Changing a nanobody against a Bacteroidota HEAT repeat protein

The target, a HEAT repeat protein from Bacteroidota: MSDFVYFWGDTMARKSKKIPEPLDLSVEARWIRETLGDYGRSTDFLSVVDEWAVLPERIKGLVDLAVSGDVHPFPQYASHLLLHVARKNPEGVAIHHDQLLDGVLSTENTSVKRNGLGALLCLPLQPYREGDLLDWLFKVLQNPASQPGLISYSVRKLADFVKVYPELKEEVIMALEWRADMTGDSGLMVLGRFLTKSGRK

The starting nanobody, numbered sequentially like the target: QVQLVESGGGLVQAGGSLRLSCAASGFTDDAWLEAWYRQAPGKEREWVAAIYVDNGKTKYADSVKGRFTISRDNAKNTVYLQMNSLKPEDTAVYYCYVRDNGRYWGQGTQVTVSA

In silico complex, binder last:
């Protein structure tokens, strides 16, 4: 089995090179990685979402690659595709919930955190590590540097928590009010969105 | 790791006052919200008052506004709840709460307001 297009170093500048992979990538993740490597950074690679969303092995590969220790851009691209796949087939992604959550909580990759949370938002709230997820969502709100997309997904996930645990509502409101003091009109919009999503009470 | 110890509960006549204290220890520098909750027999635990650690702003449940005051002594890492004009419906176990890198509760202190 010759890997002709896969070279170490810089000697093959005009051919697409395979980037070294982590030793323990799954077969499904390797397939995704090689396929993404062929397309490079094309913005059109989202064209595969409809096809992959109905294939369990592609969903598994996306999750495995997104939460892997692989090099840029593979976890970022895999998490971005996984987000769109989760919107199309939340049930297919839900069987990987625990692995996805573990990866989101542990990764240092901010794109994987944001895209992974977006994918988790498509899934029902589950008991596995829900306390760790809750604590992390509050830390996101407490950090003034958190990206707007991450704030938006966090607030929507907290609204899901409040529907199950109504006693959290006042704490979430207080966190969002604190944040609105720092962010002005944009923070007030986020608070208003939470109040609508957690019920009109 | 974070430990919260409430004190100051007791029996008081309606119209009277009590001051609750909550001494905190073992917390990280990430604490940002401190609060009091209460739970009457047969009822759900409810929020009473809160104070933001970083700027000292306070918030109160409608049922206690104007009667209760939350404050903080930063040097002692202690939160207070001054309860004035107490009513029998204020009878409950009062719990100190801290949002740090997690949720932390004290053991509770009983407040009983007699008619």
């Amino acid at each position: 089995m010759s890997d002709f297009v896969y070279f170490w170093g810089d000697t093959m500048a005009r051919k697409s090179k395979k980037i070294p992979e982590p030793l323990d990538l799954s077969v499904e993740a390797r397939w995704i990685r090689e396929t993404l490597g062929d397309y490079g950074r094309s913005t059109d690679f989202l064209s595969v979402v409809d096809e992959w969303a109905v294939l369990p092995e592609r969903i598994k590969g996306l999750v495995d690659l997104a939460v892997s220790g692989d090099v840029h851009p593979f976890p970022q691209y895999a998490s971005h595709l996984l987000l769109h796949v989760a919107r199309k087939n939340p049930e297919g992604v839900a069987i990987h919930h625990d692995q996805l959550l573990d990866g989101v909580l542990s990764t240092e990759n901010t794109s994987v955190k944001r895209n992974g949370l977006g994918a988790l938002l498509c899934l029902p709230l589950q008991p596995y590590r829900e306390g760790d997820l809750l604590d992390w969502l509050f830390k996101v709100l407490q950090n003034p540097a958190s990206q707007p997309g991450l704030i938006s997904y966090s607030v929507r996930k907290l609204a899901d928590f409040v529907k199950v645990y109504p006693e959290l509502k006042e704490e979430v409101i207080m966190a969002l009010e604190w944040r609105a003091d720092m962010t002005g009109d944009s923070g007030l919009m986020v608070l208003g969105r939470f109040l609508t999503k957690s019920g009109r009470k | 790791q974070v430990q919260l110890v409430e004190s100051g509960g007791g029996l008081v006549q309606a119209g009277g006052s009590l001051r609750l204290s909550c001494a905190a220890s073992g917390f990280t520098d990430d604490a940002w919200l401190e609060a009091w909750y209460r739970q009457a027999p047969g009822k759900e635990r409810e929020w009473v008052a809160a104070i933001y650690v970083d700027n000292g702003k306070t918030k109160y449940a409608d049922s206690v506004k104007g009667r209760f005051t939350i404050s903080r002594d930063n040097a002692k890492n202690t939160v207070y709840l001054q309860m004035n004009s107490l009513k029998p419906e204020d009878t409950a176990v009062y719990y100190c709460y801290v949002r740090d890198n997690g949720r932390y509760w004290g053991q509770g202190t009983q407040v009983t307001v007699s008619a």

All structures and binding effects described here are computed predictions, and none has been measured.

1. What happens with glutamate in place of Leu33, in the binder's CDR1? Result: Predicted binding is weaker, so the starting design remains the parent. Leu33 rests against the target's Met174, whereas the variant cannot be placed reliably. Glutamate probably suits neither that nonpolar neighbor nor the target's nearby acidic Glu171.

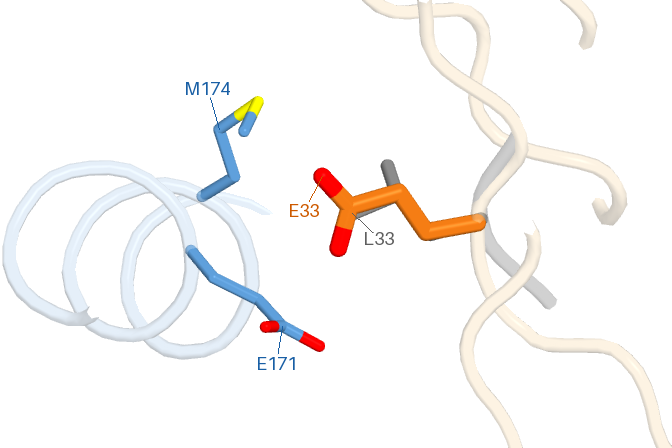
Glutamate in place of Leu33, overlaid on the parent's pose near Glu171 and Met174, with the old side chain gray, the new one orange and target residues blue. Only one of the repeated predictions is pictured each time, with dashes for its possible hydrogen bonds; the description keeps to bonds found in a majority of the models.

2. How does leucine in place of Gly102, in CDR3, fare? Result: It ranks worse and is dropped. Gly102 only grazes the target's Asp135, and with leucine the binding position becomes uncertain. The loop may need glycine's flexibility or lack room for a side chain.

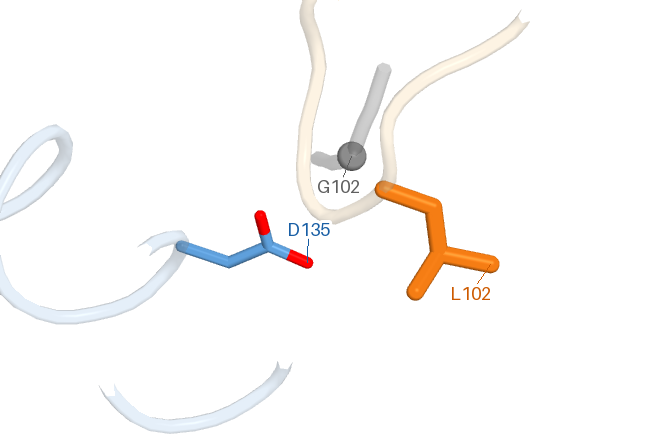
Leucine in place of Gly102, beside the target's Asp135.

3. What does isoleucine in place of Arg99, in CDR3, do? Result: The change is predicted to be harmful and is not kept. Arg99 forms salt bridges with the target's Asp135 and Glu171 and lies against Phe138. Isoleucine is short and uncharged, which may explain why no dependable arrangement emerges.

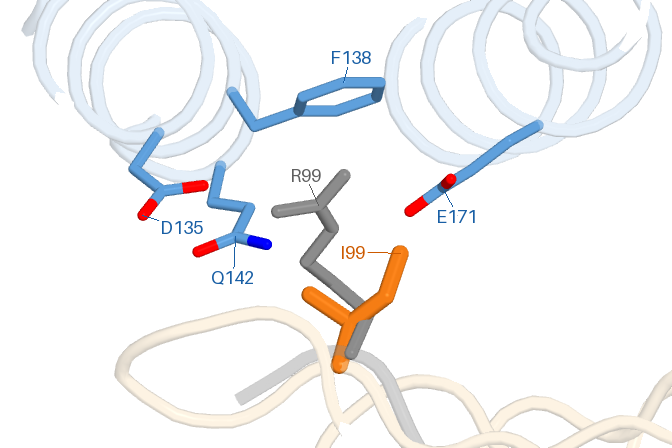
Isoleucine in place of Arg99, overlaid on the parent's pose near the target's Asp135, Phe138, Gln142 and Glu171.

4. What about glutamine in place of Trp32, in CDR1? Result: Predicted binding is much stronger, and this variant becomes the parent. Trp32 lay against the target's Gln142, Ala175 and Trp178; glutamine instead hydrogen-bonds to Asp135, and the binder shifts. Its Leu33 now meets the target's Glu171, and its Tyr37 touches Glu167 and hydrogen-bonds to that residue's backbone. Some contacts with the target's Met174 and Trp178 are lost. Removing the bulky ring may let the whole binder settle more favorably.

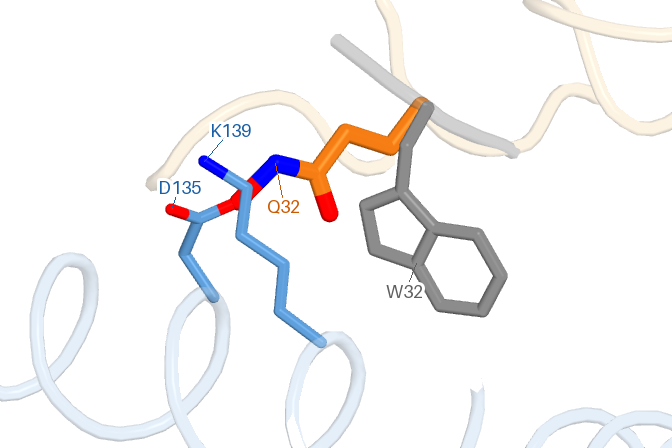
Glutamine in place of Trp32, with the old binder overlaid on the new pose, near the target's Asp135 and Lys139.

5. How does the design respond to leucine in place of Arg103, in CDR3? Result: The change is predicted to be harmless but no real help, so arginine stays. Arg103 makes salt bridges with the target's Glu130 and Glu167, hydrogen-bonds to Tyr165, and touches Tyr165 and Leu168. Leucine gives up the polar bonds but nestles against Tyr165, Glu167 and Leu168, suggesting that nonpolar contact can compensate.

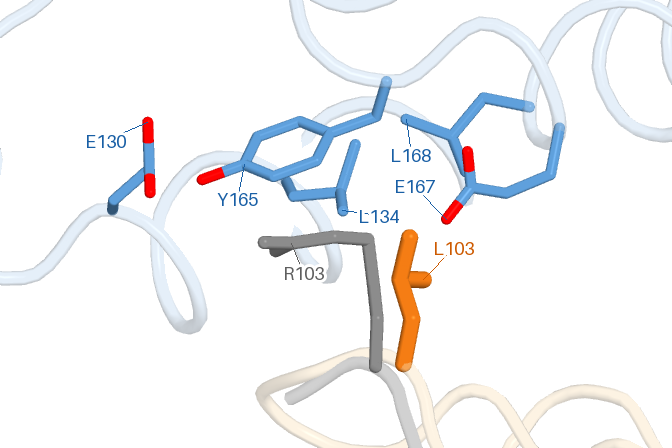
Leucine in place of Arg103, among the target's Glu130, Leu134, Tyr165, Glu167 and Leu168.

6. What follows from lysine in place of the binder's Arg99? Result: The variant ranks far worse and is discarded. In the parent, Arg99 lies against the target's Phe138 and Glu171 and pairs with the latter's charge. Lysine is also positive, yet yields no trustworthy placement. The site appears to need arginine's reach or its flat guanidinium group, which offers more hydrogen bonds.

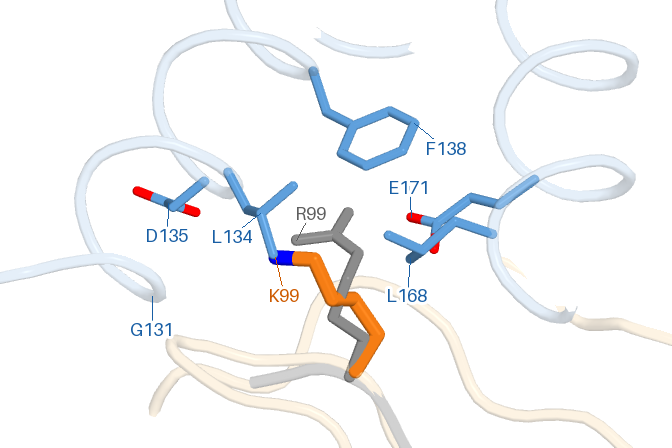
Lysine in place of Arg99, overlaid on the parent's pose near target residues including Asp135, Phe138 and Glu171.

7. What is the effect of aspartate in place of the binder's Arg103? Result: The predicted effect is strongly negative, and the parent stands. Arginine's salt bridges to the target's Glu130 and Glu167 give way to an unresolved binding position. Aspartate would probably be repelled by those glutamates, while offering little of the nonpolar contact that leucine supplied.

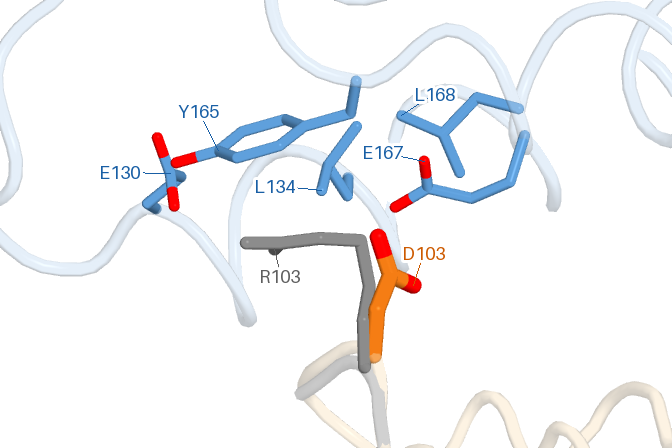
Aspartate in place of Arg103, overlaid on the parent's pose near target residues including Glu130, Tyr165 and Glu167.

8. How does proline in place of the binder's Gln32 compare? Result: The modelled interaction gets weaker, so glutamine is retained. Proline loses the hydrogen bond to the target's Asp135 and just brushes Gln142. The binder's Asp30 gains a salt bridge to the target's Lys139, but its Asp100 comes near the like-charged Asp135. Proline's rigid backbone may suit this loop poorly.

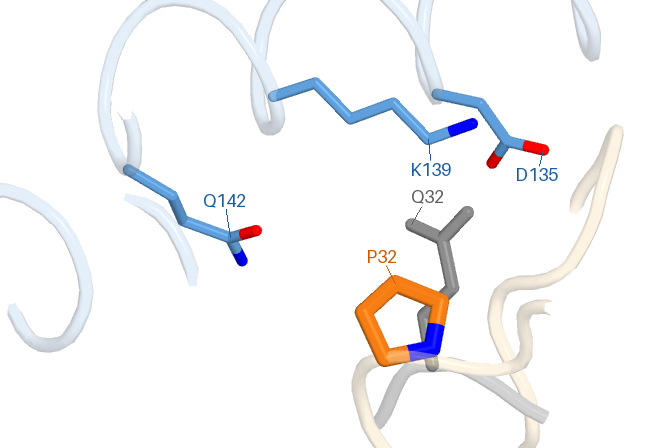
Proline in place of Gln32, near the target's Asp135, Lys139 and Gln142.

9. What happens with glycine in place of the binder's Arg99? Result: Predicted binding is much weaker, and arginine stays. Glycine has no side chain to reach the target's Phe138 or Glu171, and the complex cannot be modelled with confidence. Together with isoleucine and lysine, this points to arginine as an anchor.

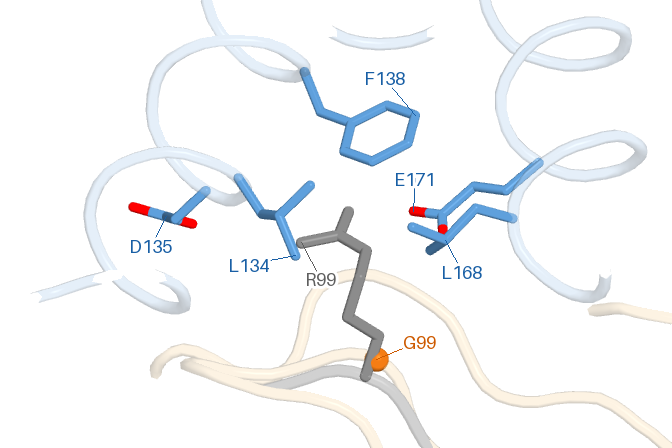
Glycine in place of Arg99, overlaid on the parent's pose near target residues including Asp135, Phe138 and Glu171.

10. What does tyrosine in place of the binder's Arg103 do? Result: It ranks worse and is set aside. The ring contacts the target's Leu134, Tyr165 and Leu168, but arginine's salt bridges and hydrogen bond disappear. The binder's Gln32 also loses its bond to the target's Asp135, and its Tyr97 leaves Glu167. Since leucine was tolerated, the trouble may be the ring's bulk more than the missing charge.

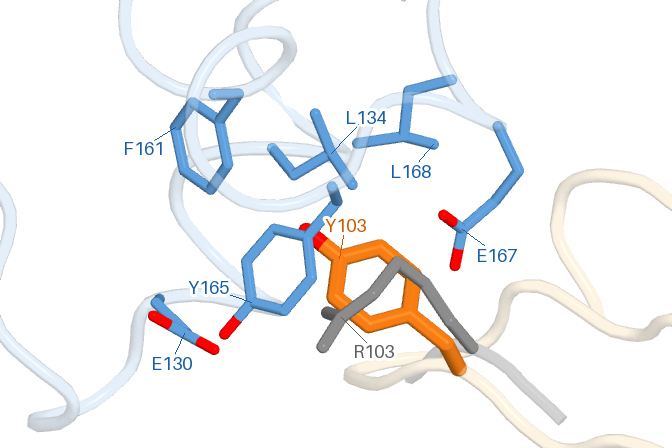
Tyrosine in place of Arg103, among target residues including Leu134, Tyr165, Glu167 and Leu168.

11. How does tyrosine in place of Leu33, in CDR1, fare? Result: The predicted effect is positive, making this variant the parent. Both side chains rest against the target's Glu171, and the broader ring may cover it better. The contacts do not clearly explain the gain, however: the binder's Gln32 and Arg103 lose their hydrogen bonds to the target's Asp135 and Tyr165, respectively. The Gln32 bond therefore seems dispensable.

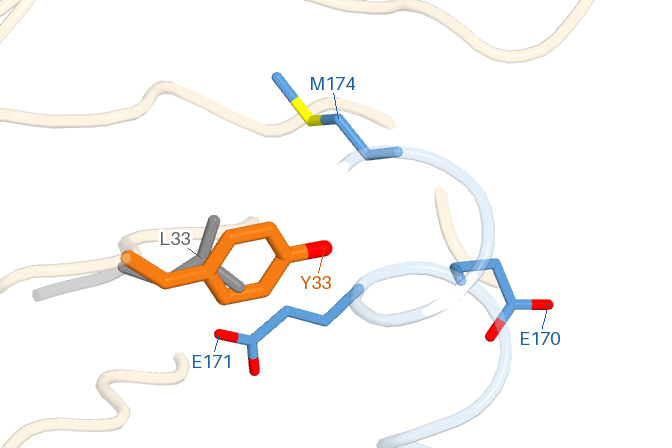
Tyrosine in place of Leu33, near the target's Glu170, Glu171 and Met174.

12. What about leucine in place of Asn55, in CDR2? Result: The modelled interaction gets stronger, and the change joins the parent. Both residues lie against the target's Trp178, but nonpolar leucine is plausibly a better partner for an aromatic ring. The binder's Asn101 may contribute too: it gains contact with the target's Gly131 and a hydrogen bond to Asp135, while losing one to the backbone of Asp132.

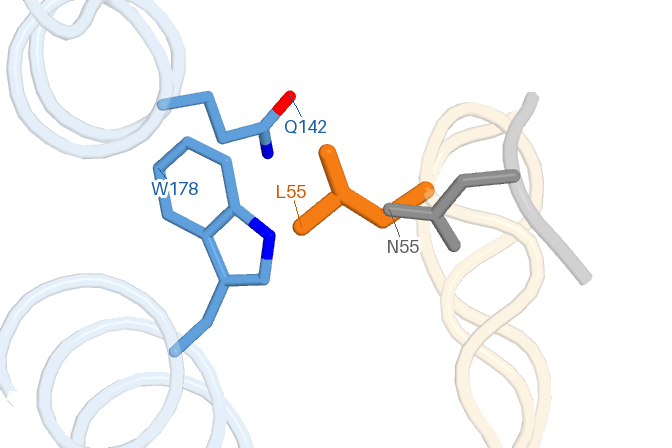
Leucine in place of Asn55, near the target's Gln142 and Trp178.

13. What follows from leucine in place of Tyr97, at the base of CDR3? Result: This is predicted to be very harmful, so tyrosine remains. Tyr97 leans on the target's Glu167, whereas leucine makes no lasting contact. The binder's Asn101 also loses its hold on the target's Gly131, Asp132 and Asp135. The aromatic ring may both reach the target and brace the loop.

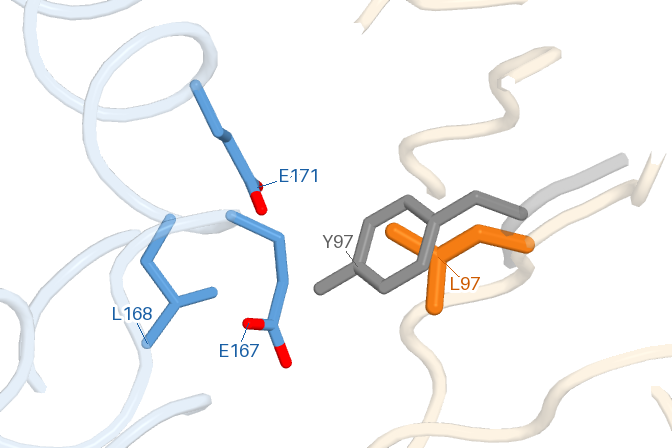
Leucine in place of Tyr97, near the target's Glu167, Leu168 and Glu171.

14. How does glutamine in place of Tyr52, in CDR2, compare? Result: Predicted binding is far weaker, and the change is rejected. Tyr52 hydrogen-bonds to the target's Gln142 and lies across Glu171, Met174 and Ala175. Glutamine keeps the bond but trades those contacts for Trp178, and the binder moves. Its Tyr33 gains contacts, while its Tyr37 and Leu55 lose theirs with the target's Glu167 and Trp178. The ring's broad surface probably matters more than the hydrogen bond.

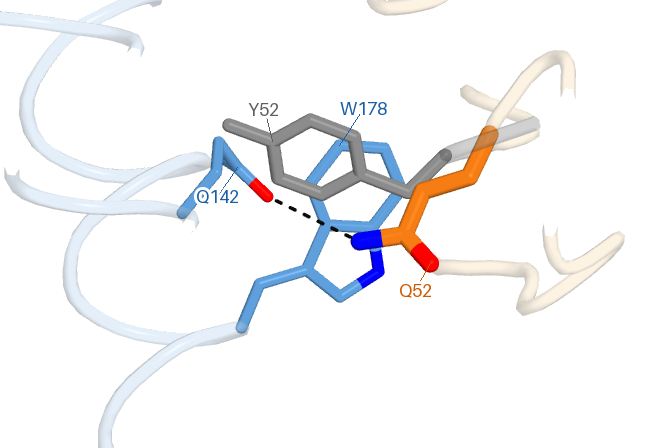
Glutamine in place of Tyr52, with the old binder overlaid on the new pose, near the target's Gln142 and Trp178.

15. What is the effect of asparagine in place of Thr58, in CDR2? Result: Predicted binding is essentially unchanged, and the parent is kept. Either residue only skims the target's Met174, so exchanging these small polar side chains probably alters little at the interface.

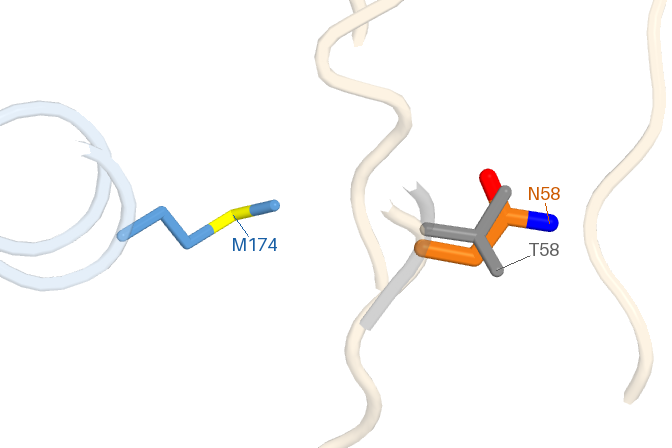
Asparagine in place of Thr58, beside the target's Met174.

The best design overall is variant 12, which carries Gln32, Tyr33 and Leu55. It ranks far better than the start, and its interface is predicted with confidence.

Its sequence: QVQLVESGGGLVQAGGSLRLSCAASGFTDDAQYEAWYRQAPGKEREWVAAIYVDLGKTKYADSVKGRFTISRDNAKNTVYLQMNSLKPEDTAVYYCYVRDNGRYWGQGTQVTVSA

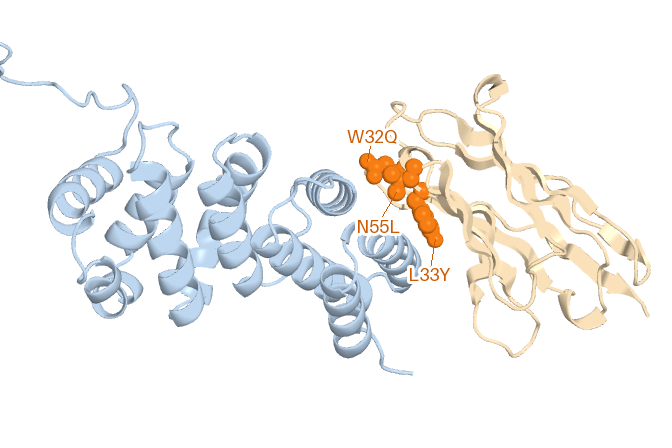
The final complex, with the target pale blue, the binder pale orange and the side chains that differ from the start as orange spheres.

What does this target want from a binder? The predictions favor positive and polar groups against its acidic, largely helical surface. The binder's Arg99 is central, pairing with the target's Asp135 and Glu171 beside Phe138, and even lysine is a poor substitute. Binder position 103 does equally well with arginine, facing the target's Glu130 and Glu167, or with leucine. The binder's Lys57 and Lys59 form salt bridges to the target's Asp181 and Glu177, and its Asn101 hydrogen-bonds to Asp132 and Asp135, though these binder positions were not varied.

The predictions also favor tyrosines at binder positions 33, 52 and 97, covering the target's helix from Glu167 to Ala175, and leucine at 55 against the target's Trp178. Glutamine suits binder position 32 and glycine 102, while 58 accepts threonine or asparagine. In the binder, they argue against acidic residues at 33 and 103, tryptophan or proline at 32, leucine at 102, tyrosine at 103, and giving up the rings at 52 and 97.